# Replacements in a minibinder against a Prevotellaceae Cro/C1-type HTH protein

The binder covers a largely helical surface on a Cro/C1-type HTH DNA-binding domain-containing protein from Prevotellaceae, where hydrophobic side chains lie among charged ones and loops form the edges. Every structure and binding effect here comes from a prediction model, so each is a plausible guess, not a measurement.

Target: MNIGKHIEEILRKQGRSAAWLATQIPCERTNVYNIFKRKSLDVRLLMRISVILEYDFFKELSEEAFPKHK

Starting binder, 86 residues: QSEEELEAALASGLREAARRLLTIGRKVNRRLMERMRAKGKKPSEAEEELEEVIAELSPEDRIAFEVLEETFEGGFLDALEKIKAQ

The predicted pose of the binder on its target:
Amino acid sequence: MNIGKHIEEILRKQGRSAAWLATQIPCERTNVYNIFKRKSLDVRLLMRISVILEYDFFKELSEEAFPKHK
Amino acid sequence: QSEEELEAALASGLREAARRLLTIGRKVNRRLMERMRAKGKKPSEAEEELEEVIAELSPEDRIAFEVLEETFEGGFLDALEKIKAQ
Repeated sequence: MNIGKHIEEILRKQGRSAAWLATQIPCERTNVYNIFKRKSLDVRLLMRISVILEYDFFKELSEEAFPKHK
Repeated sequence: QSEEELEAALASGLREAARRLLTIGRKVNRRLMERMRAKGKKPSEAEEELEEVIAELSPEDRIAFEVLEETFEGGFLDALEKIKAQ
């Protein structure tokens, strides 16, 4: 999974801009565009983005990393 | 012994460490999101709540989370995907 592209896709589906996300983190808009390019992010930043977008990226990643087992 | 065997052992160890970070991170993130919603906090207040959630972990999980976070520095998903491809 490319986490930055996934974040951008979720943001778009919610009808929100990169500028809006920058205000919520907060950070500079250039940092948001850099986030969209990343294949990996630090854990704390991903948690903050999860809160902002109300989307649990860690649950999703865990389900991909730990397939259902018997 | 052989470089291939050592590299495979290191890759396996890094994969398990990244999986542990993801497991603890899922627990922390779920708690964080629940607390933010329950308290009606603004996203700008998330860092304060995050520190409280981390402080409530067992000593073992808290130490592991802090050490593993520092170890990967934002490359933890790279470590998971690289090892998964092998």

All replacements are in the binder. Each variant is compared with the parent, the best design so far.

## E47D and L50P

Predicted binding after E47D and L50P: reduced. The shorter D47 loses the salt bridge to target R48, though binder E49 forms one instead. P50 keeps target M47 but trades R44 for R48. Proline probably strains helix 2, although the two replacements are not tested separately.

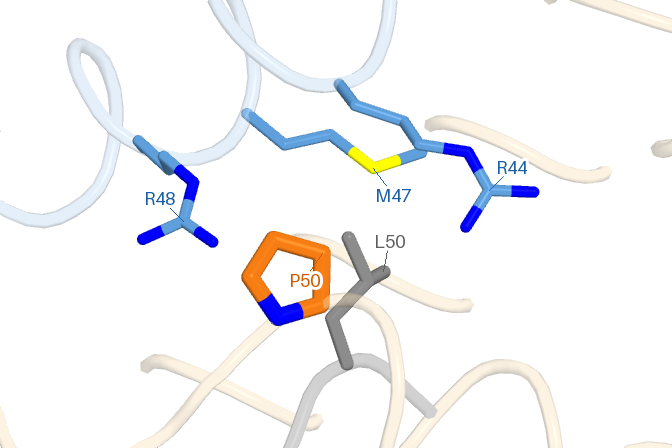
L50P beside target R44, M47 and R48, with the old side chain gray, the new one orange and target residues blue. Dashes in these pictures mark polar contacts in a single prediction; the discussion ignores those that don't recur across predictions.

## R26Y and G74E

Consider R26Y with G74E: predicted binding does not change. Y26 still lies against target F58 and K59, exchanging S62 for D56. E74 gives up glycine's backbone hydrogen bonds to target S40 and L41, but the backbone of binder F72 picks up S40, which may compensate.

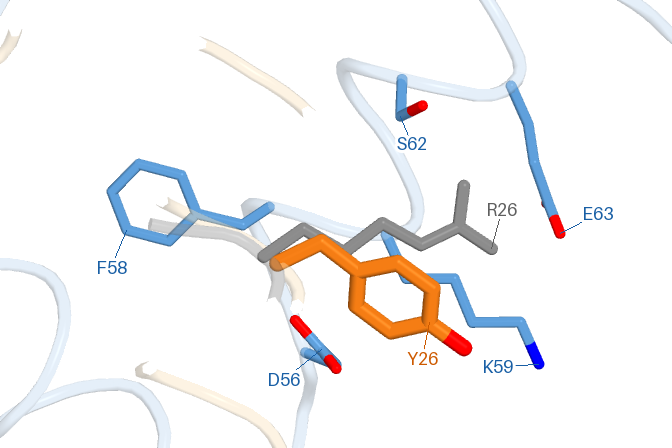
R26Y with target D56, F58, K59, S62 and E63.

## L21V, G74M and L77K

For L21V, G74M and L77K, predicted binding is lower. V21 lets go of target V43, and M74 makes no lasting contact. K77 keeps target L61 and reaches M1 and E64, but leaves I3 and S40. Its salt bridge to E64 may be a poor substitute for leucine's hydrophobic fit.

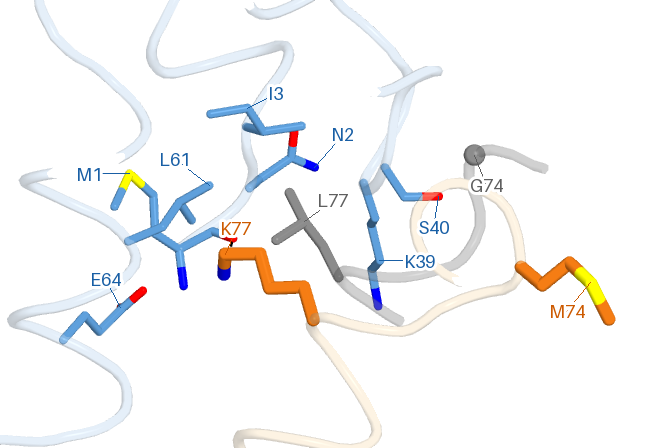
L77K and G74M with target M1, I3, S40, L61 and E64.

## L21W, E69Q and E81G

The L21W, E69Q and E81G variant is expected to bind about the same. Q69 turns the salt bridge with target R44 into a hydrogen bond and touches V43. W21 loses target V43, and G81 loses the hydrogen bond to the target's M1 backbone. Both contacts appear dispensable here.

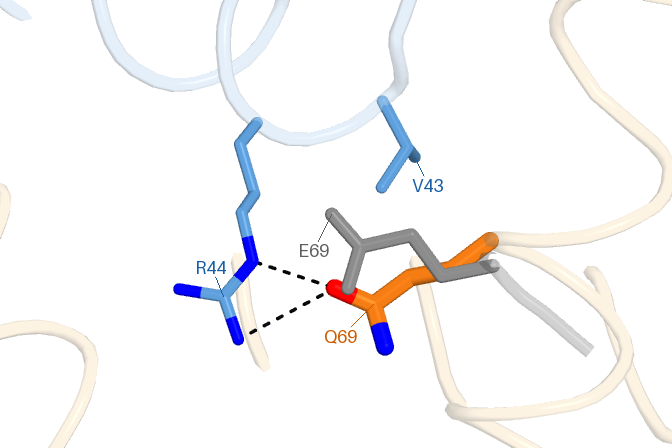
E69Q with target V43 and R44.

## E69W and L77V

Together, E69W and L77V seem to hurt predicted binding badly. W69 rests on target V43 and R44 without a salt bridge. V77 keeps target I3 and S40 but loses L61 and the backbone hydrogen bond to S40. Losing a polar partner for R44, shortening the leucine, or both could be responsible.

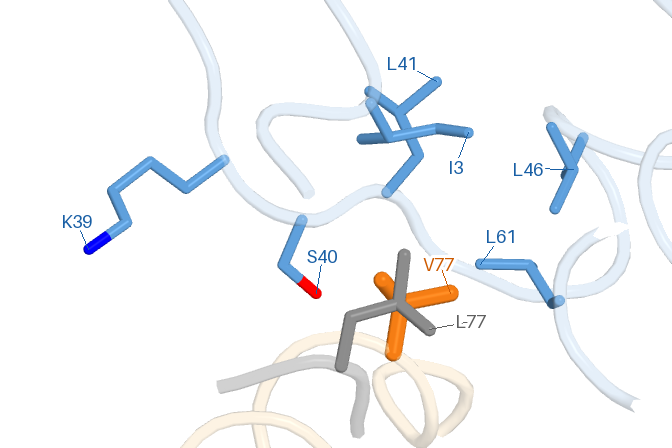
L77V with target I3, S40 and L61 among nearby residues.

## N29D and E81K

As a variant of the parent, N29D with E81K is a far weaker predicted binder. No reliable bound arrangement emerges, so the new contacts are unknown. In the parent, binder N29 touches target M47 and F58 and hydrogen-bonds to D56. An aspartate there would plausibly repel D56, though E81K may also contribute.

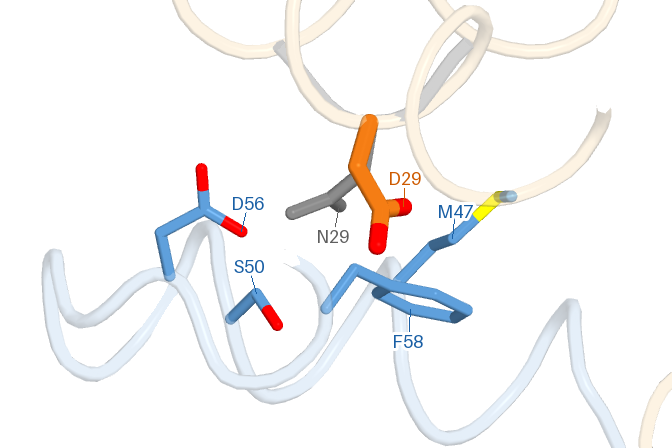
N29D laid onto the parent's pose, with target M47, S50, D56 and F58.

## L22P and K84Q

Predicted binding after L22P and K84Q: sharply reduced. The binder shifts, and of leucine's target partners L61, S62 and F66, P22 retains only S62. Position 84 only grazes the target before and after. The likelier cause is proline, which both removes hydrophobic bulk and interrupts helix 1's backbone hydrogen bonding.

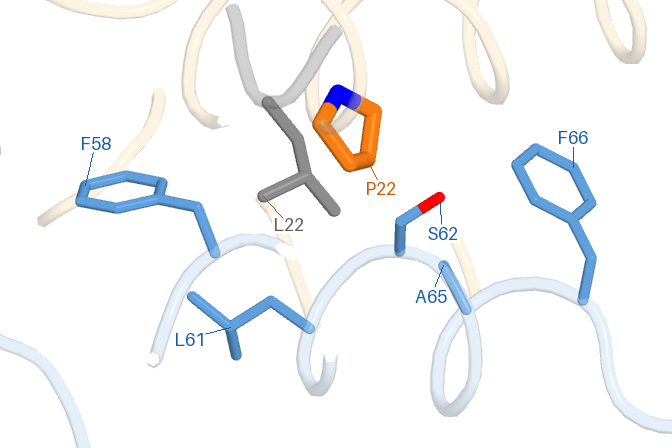
L22P with target F58, L61, S62, A65 and F66.

## V28M, G74D and E81V

Consider V28M, G74D and E81V: they help predicted binding. M28 only brushes target M47, D74 loses glycine's backbone bonds, and V81 swaps the bond to target M1 for packing against A65 and F66. The binder shifts, with its N29 gaining a hydrogen bond to target S50, its L32 reaching target M47 and its F65 reaching target R44. The gain may come from this reseating, and no single replacement can be credited. This variant becomes the parent.

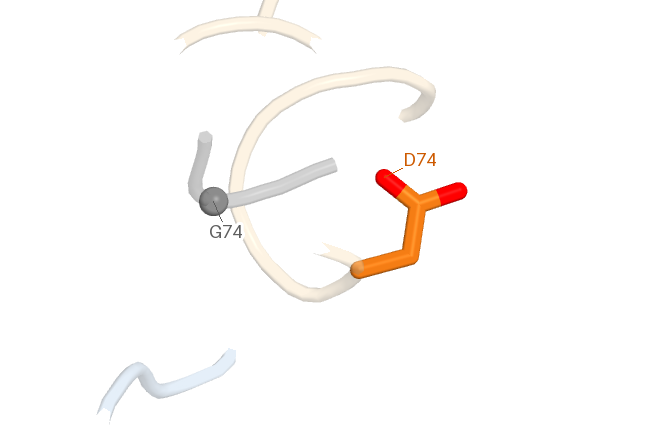
G74D with the old binder laid onto the new pose, and no target residue near enough to draw.

## L32R and E47W

For L32R and E47W, predicted binding is much lower. L32 lies against target M47 and V51, whereas R32 keeps V51 and hydrogen-bonds to the M47 backbone. W47 spreads over target I25, P26 and R48, which E47 only skimmed. The binder moves, and its N29 loses target M47 and S50. A charge on this hydrophobic patch and added bulk at the edge are both plausible causes.

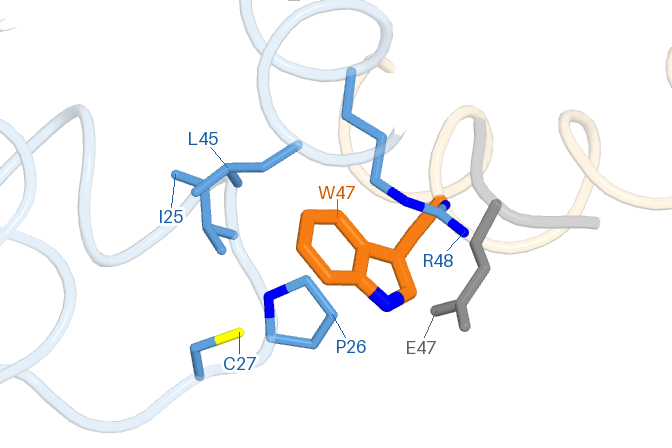
E47W with target I25, P26, C27, L45 and R48.

## R15G, E73R and V81I

The R15G, E73R and V81I variant is expected to bind worse. Binder E73 forms a salt bridge with target R38 and rests on L41 and D42. R73 loses the bridge and hardly meets that loop, suggesting that R38 favors an acidic partner despite the nearby D42. I81 leaves target A65 and F66, while position 15 remains marginal.

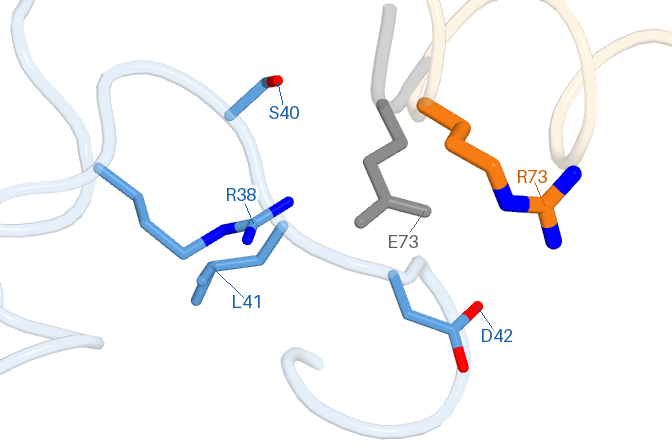
E73R with target R38, S40, L41 and D42.

## N29M, P43L and S44T

Together, N29M, P43L and S44T seem to hurt predicted binding. M29 keeps target M47 and F58 but cannot reproduce asparagine's hydrogen bonds to S50 and D56. In the shifted pose, L43 adds target Q24 and V51 to I52, and T44 has no stable partner. The extra packing apparently fails to repay the lost polar contacts.

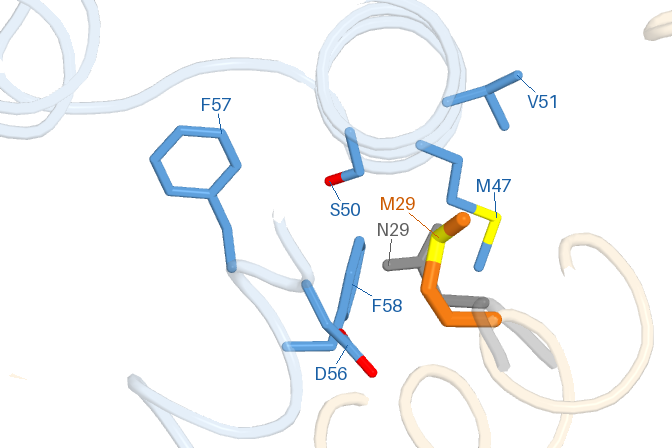
N29M with target M47, S50, D56 and F58 among nearby residues.

## S44H and F72M

Relative to the parent, S44H with F72M is a weaker predicted binder. Binder F72 nestles among target I3, L41, V43, L46, F58 and L61. M72 keeps only V43, F58 and the backbone bond to S40, and neighboring binder E73 loses target R38. Since position 44 has little contact either way, losing the aromatic ring is the likelier cause.

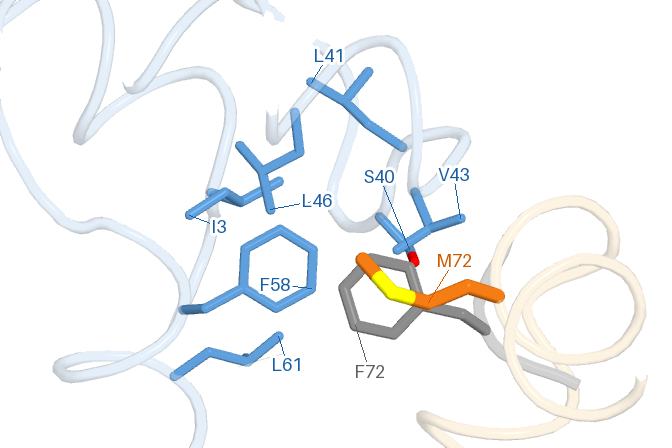
F72M with target I3, S40, L41, V43, L46, F58 and L61.

## P43G and L68Y

Predicted binding after P43G and L68Y: reduced. G43 gives up proline's packing on target I52, and Y68 loses leucine's contact with target V43. The backbone of binder S44 gains a hydrogen bond to target Q24, but binder N29 loses its bond to target S50. Either lost hydrophobic contact could matter.

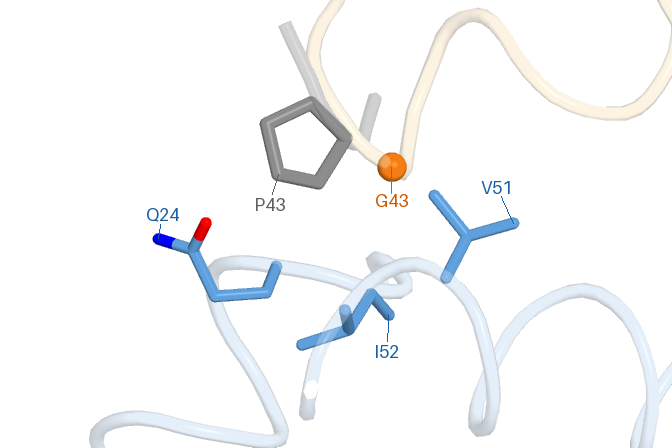
P43G with target Q24, V51 and I52.

## I63A and V81E

Consider I63A with V81E: they help predicted binding. Position 63 has no lasting target contact before or after. E81 leaves target A65 and F66 and restores the hydrogen bond to the M1 backbone. Binder L22 regains target L61 and S62, and binder R26 hydrogen-bonds to target S62, although binder F72 loses target I3 and L41. Better seating of helix 1 may explain the gain, but neither replacement is isolated. This variant becomes the parent.

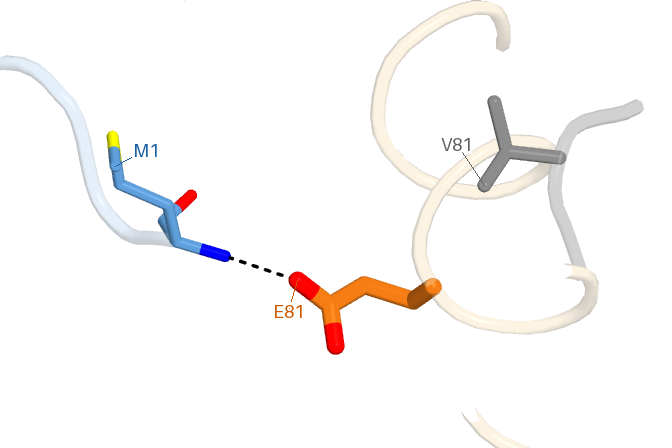
V81E with target M1, the old binder laid onto the new pose.

## E47P and E48A

For E47P and E48A, predicted binding is steady. P47 still touches target R48 without the salt bridge, and binder position 48 stays out of contact. That bridge appears optional, which points toward L50P as the larger problem in the E47D and L50P variant.

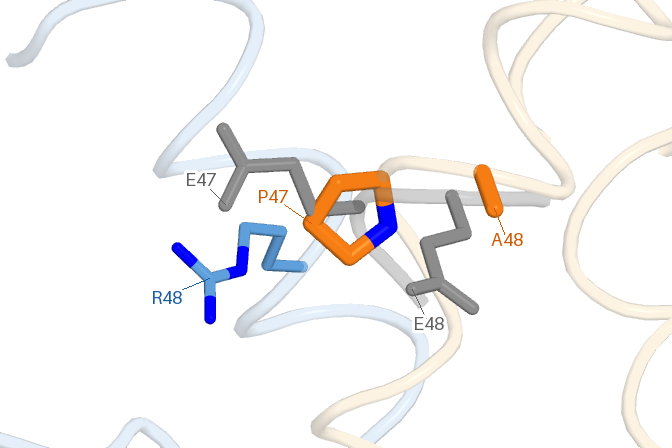
E47P and E48A with target R48.

## R26E, P43G and F65L

The R26E, P43G and F65L variant is expected to bind far worse. E26 keeps target F58, K59 and S62 but loses the salt bridge to E63, which it may now repel. G43 again loosens contact with target I52, and L65 only skims target V43 and R44, where phenylalanine packed. The losses may add up, but their shares are unknown.

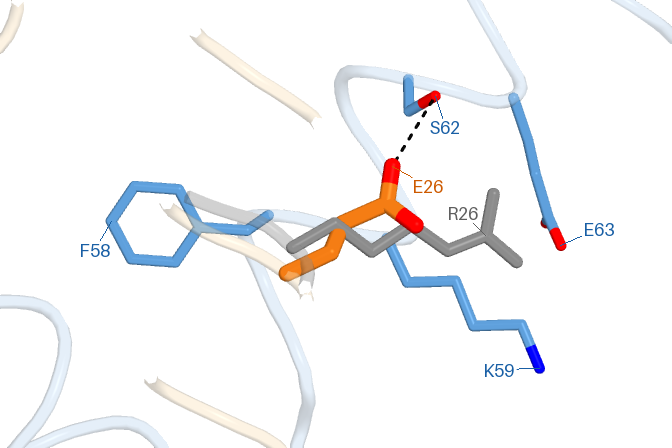
R26E with target F58, K59, S62 and E63.

## The best design and what the target favors

The best design is the I63A and V81E variant. It carries V28M, G74D and I63A relative to the start, with E81 restored. It is predicted to bind better than the starting binder, and its interface is modelled with confidence.

Final binder: QSEEELEAALASGLREAARRLLTIGRKMNRRLMERMRAKGKKPSEAEEELEEVIAELSPEDRAAFEVLEETFEDGFLDALEKIKAQ

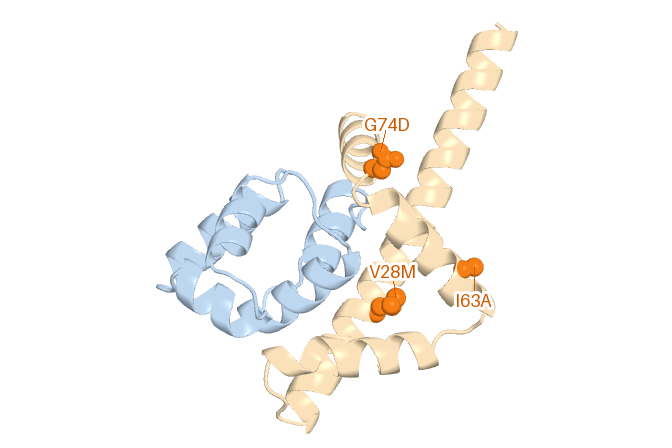
The final complex, with the target pale blue, the binder pale orange and side chains that differ from the start as orange spheres.

The predictions favor hydrophobic cover across the target's helices. Binder L22, F72 and L77 converge on target L61, with F72 also reaching V43, L46 and F58. Binder L32 covers target M47 and V51, L50 meets M47, F65 and L68 meet V43, and P43 meets I52. Leucine and phenylalanine suit most of these sites.

Polar partners appear to matter around that core. The predictions favor asparagine at binder 29 for target S50 and D56, glutamate at 73 for target R38, and glutamate or glutamine at 69 for target R44. Arginine at binder 26 pairs with target E63, though tyrosine is tolerated in the starting design. Binder positions 21, 47, 48, 74 and 81 each accept some change.

Every variant combines replacements, so these preferences are inferences. The predictions argue against proline at binder 22 or 50, positive charge at 32, 73 or 77, acids at 26 or 29, and smaller side chains at 43, 65, 72 or 77.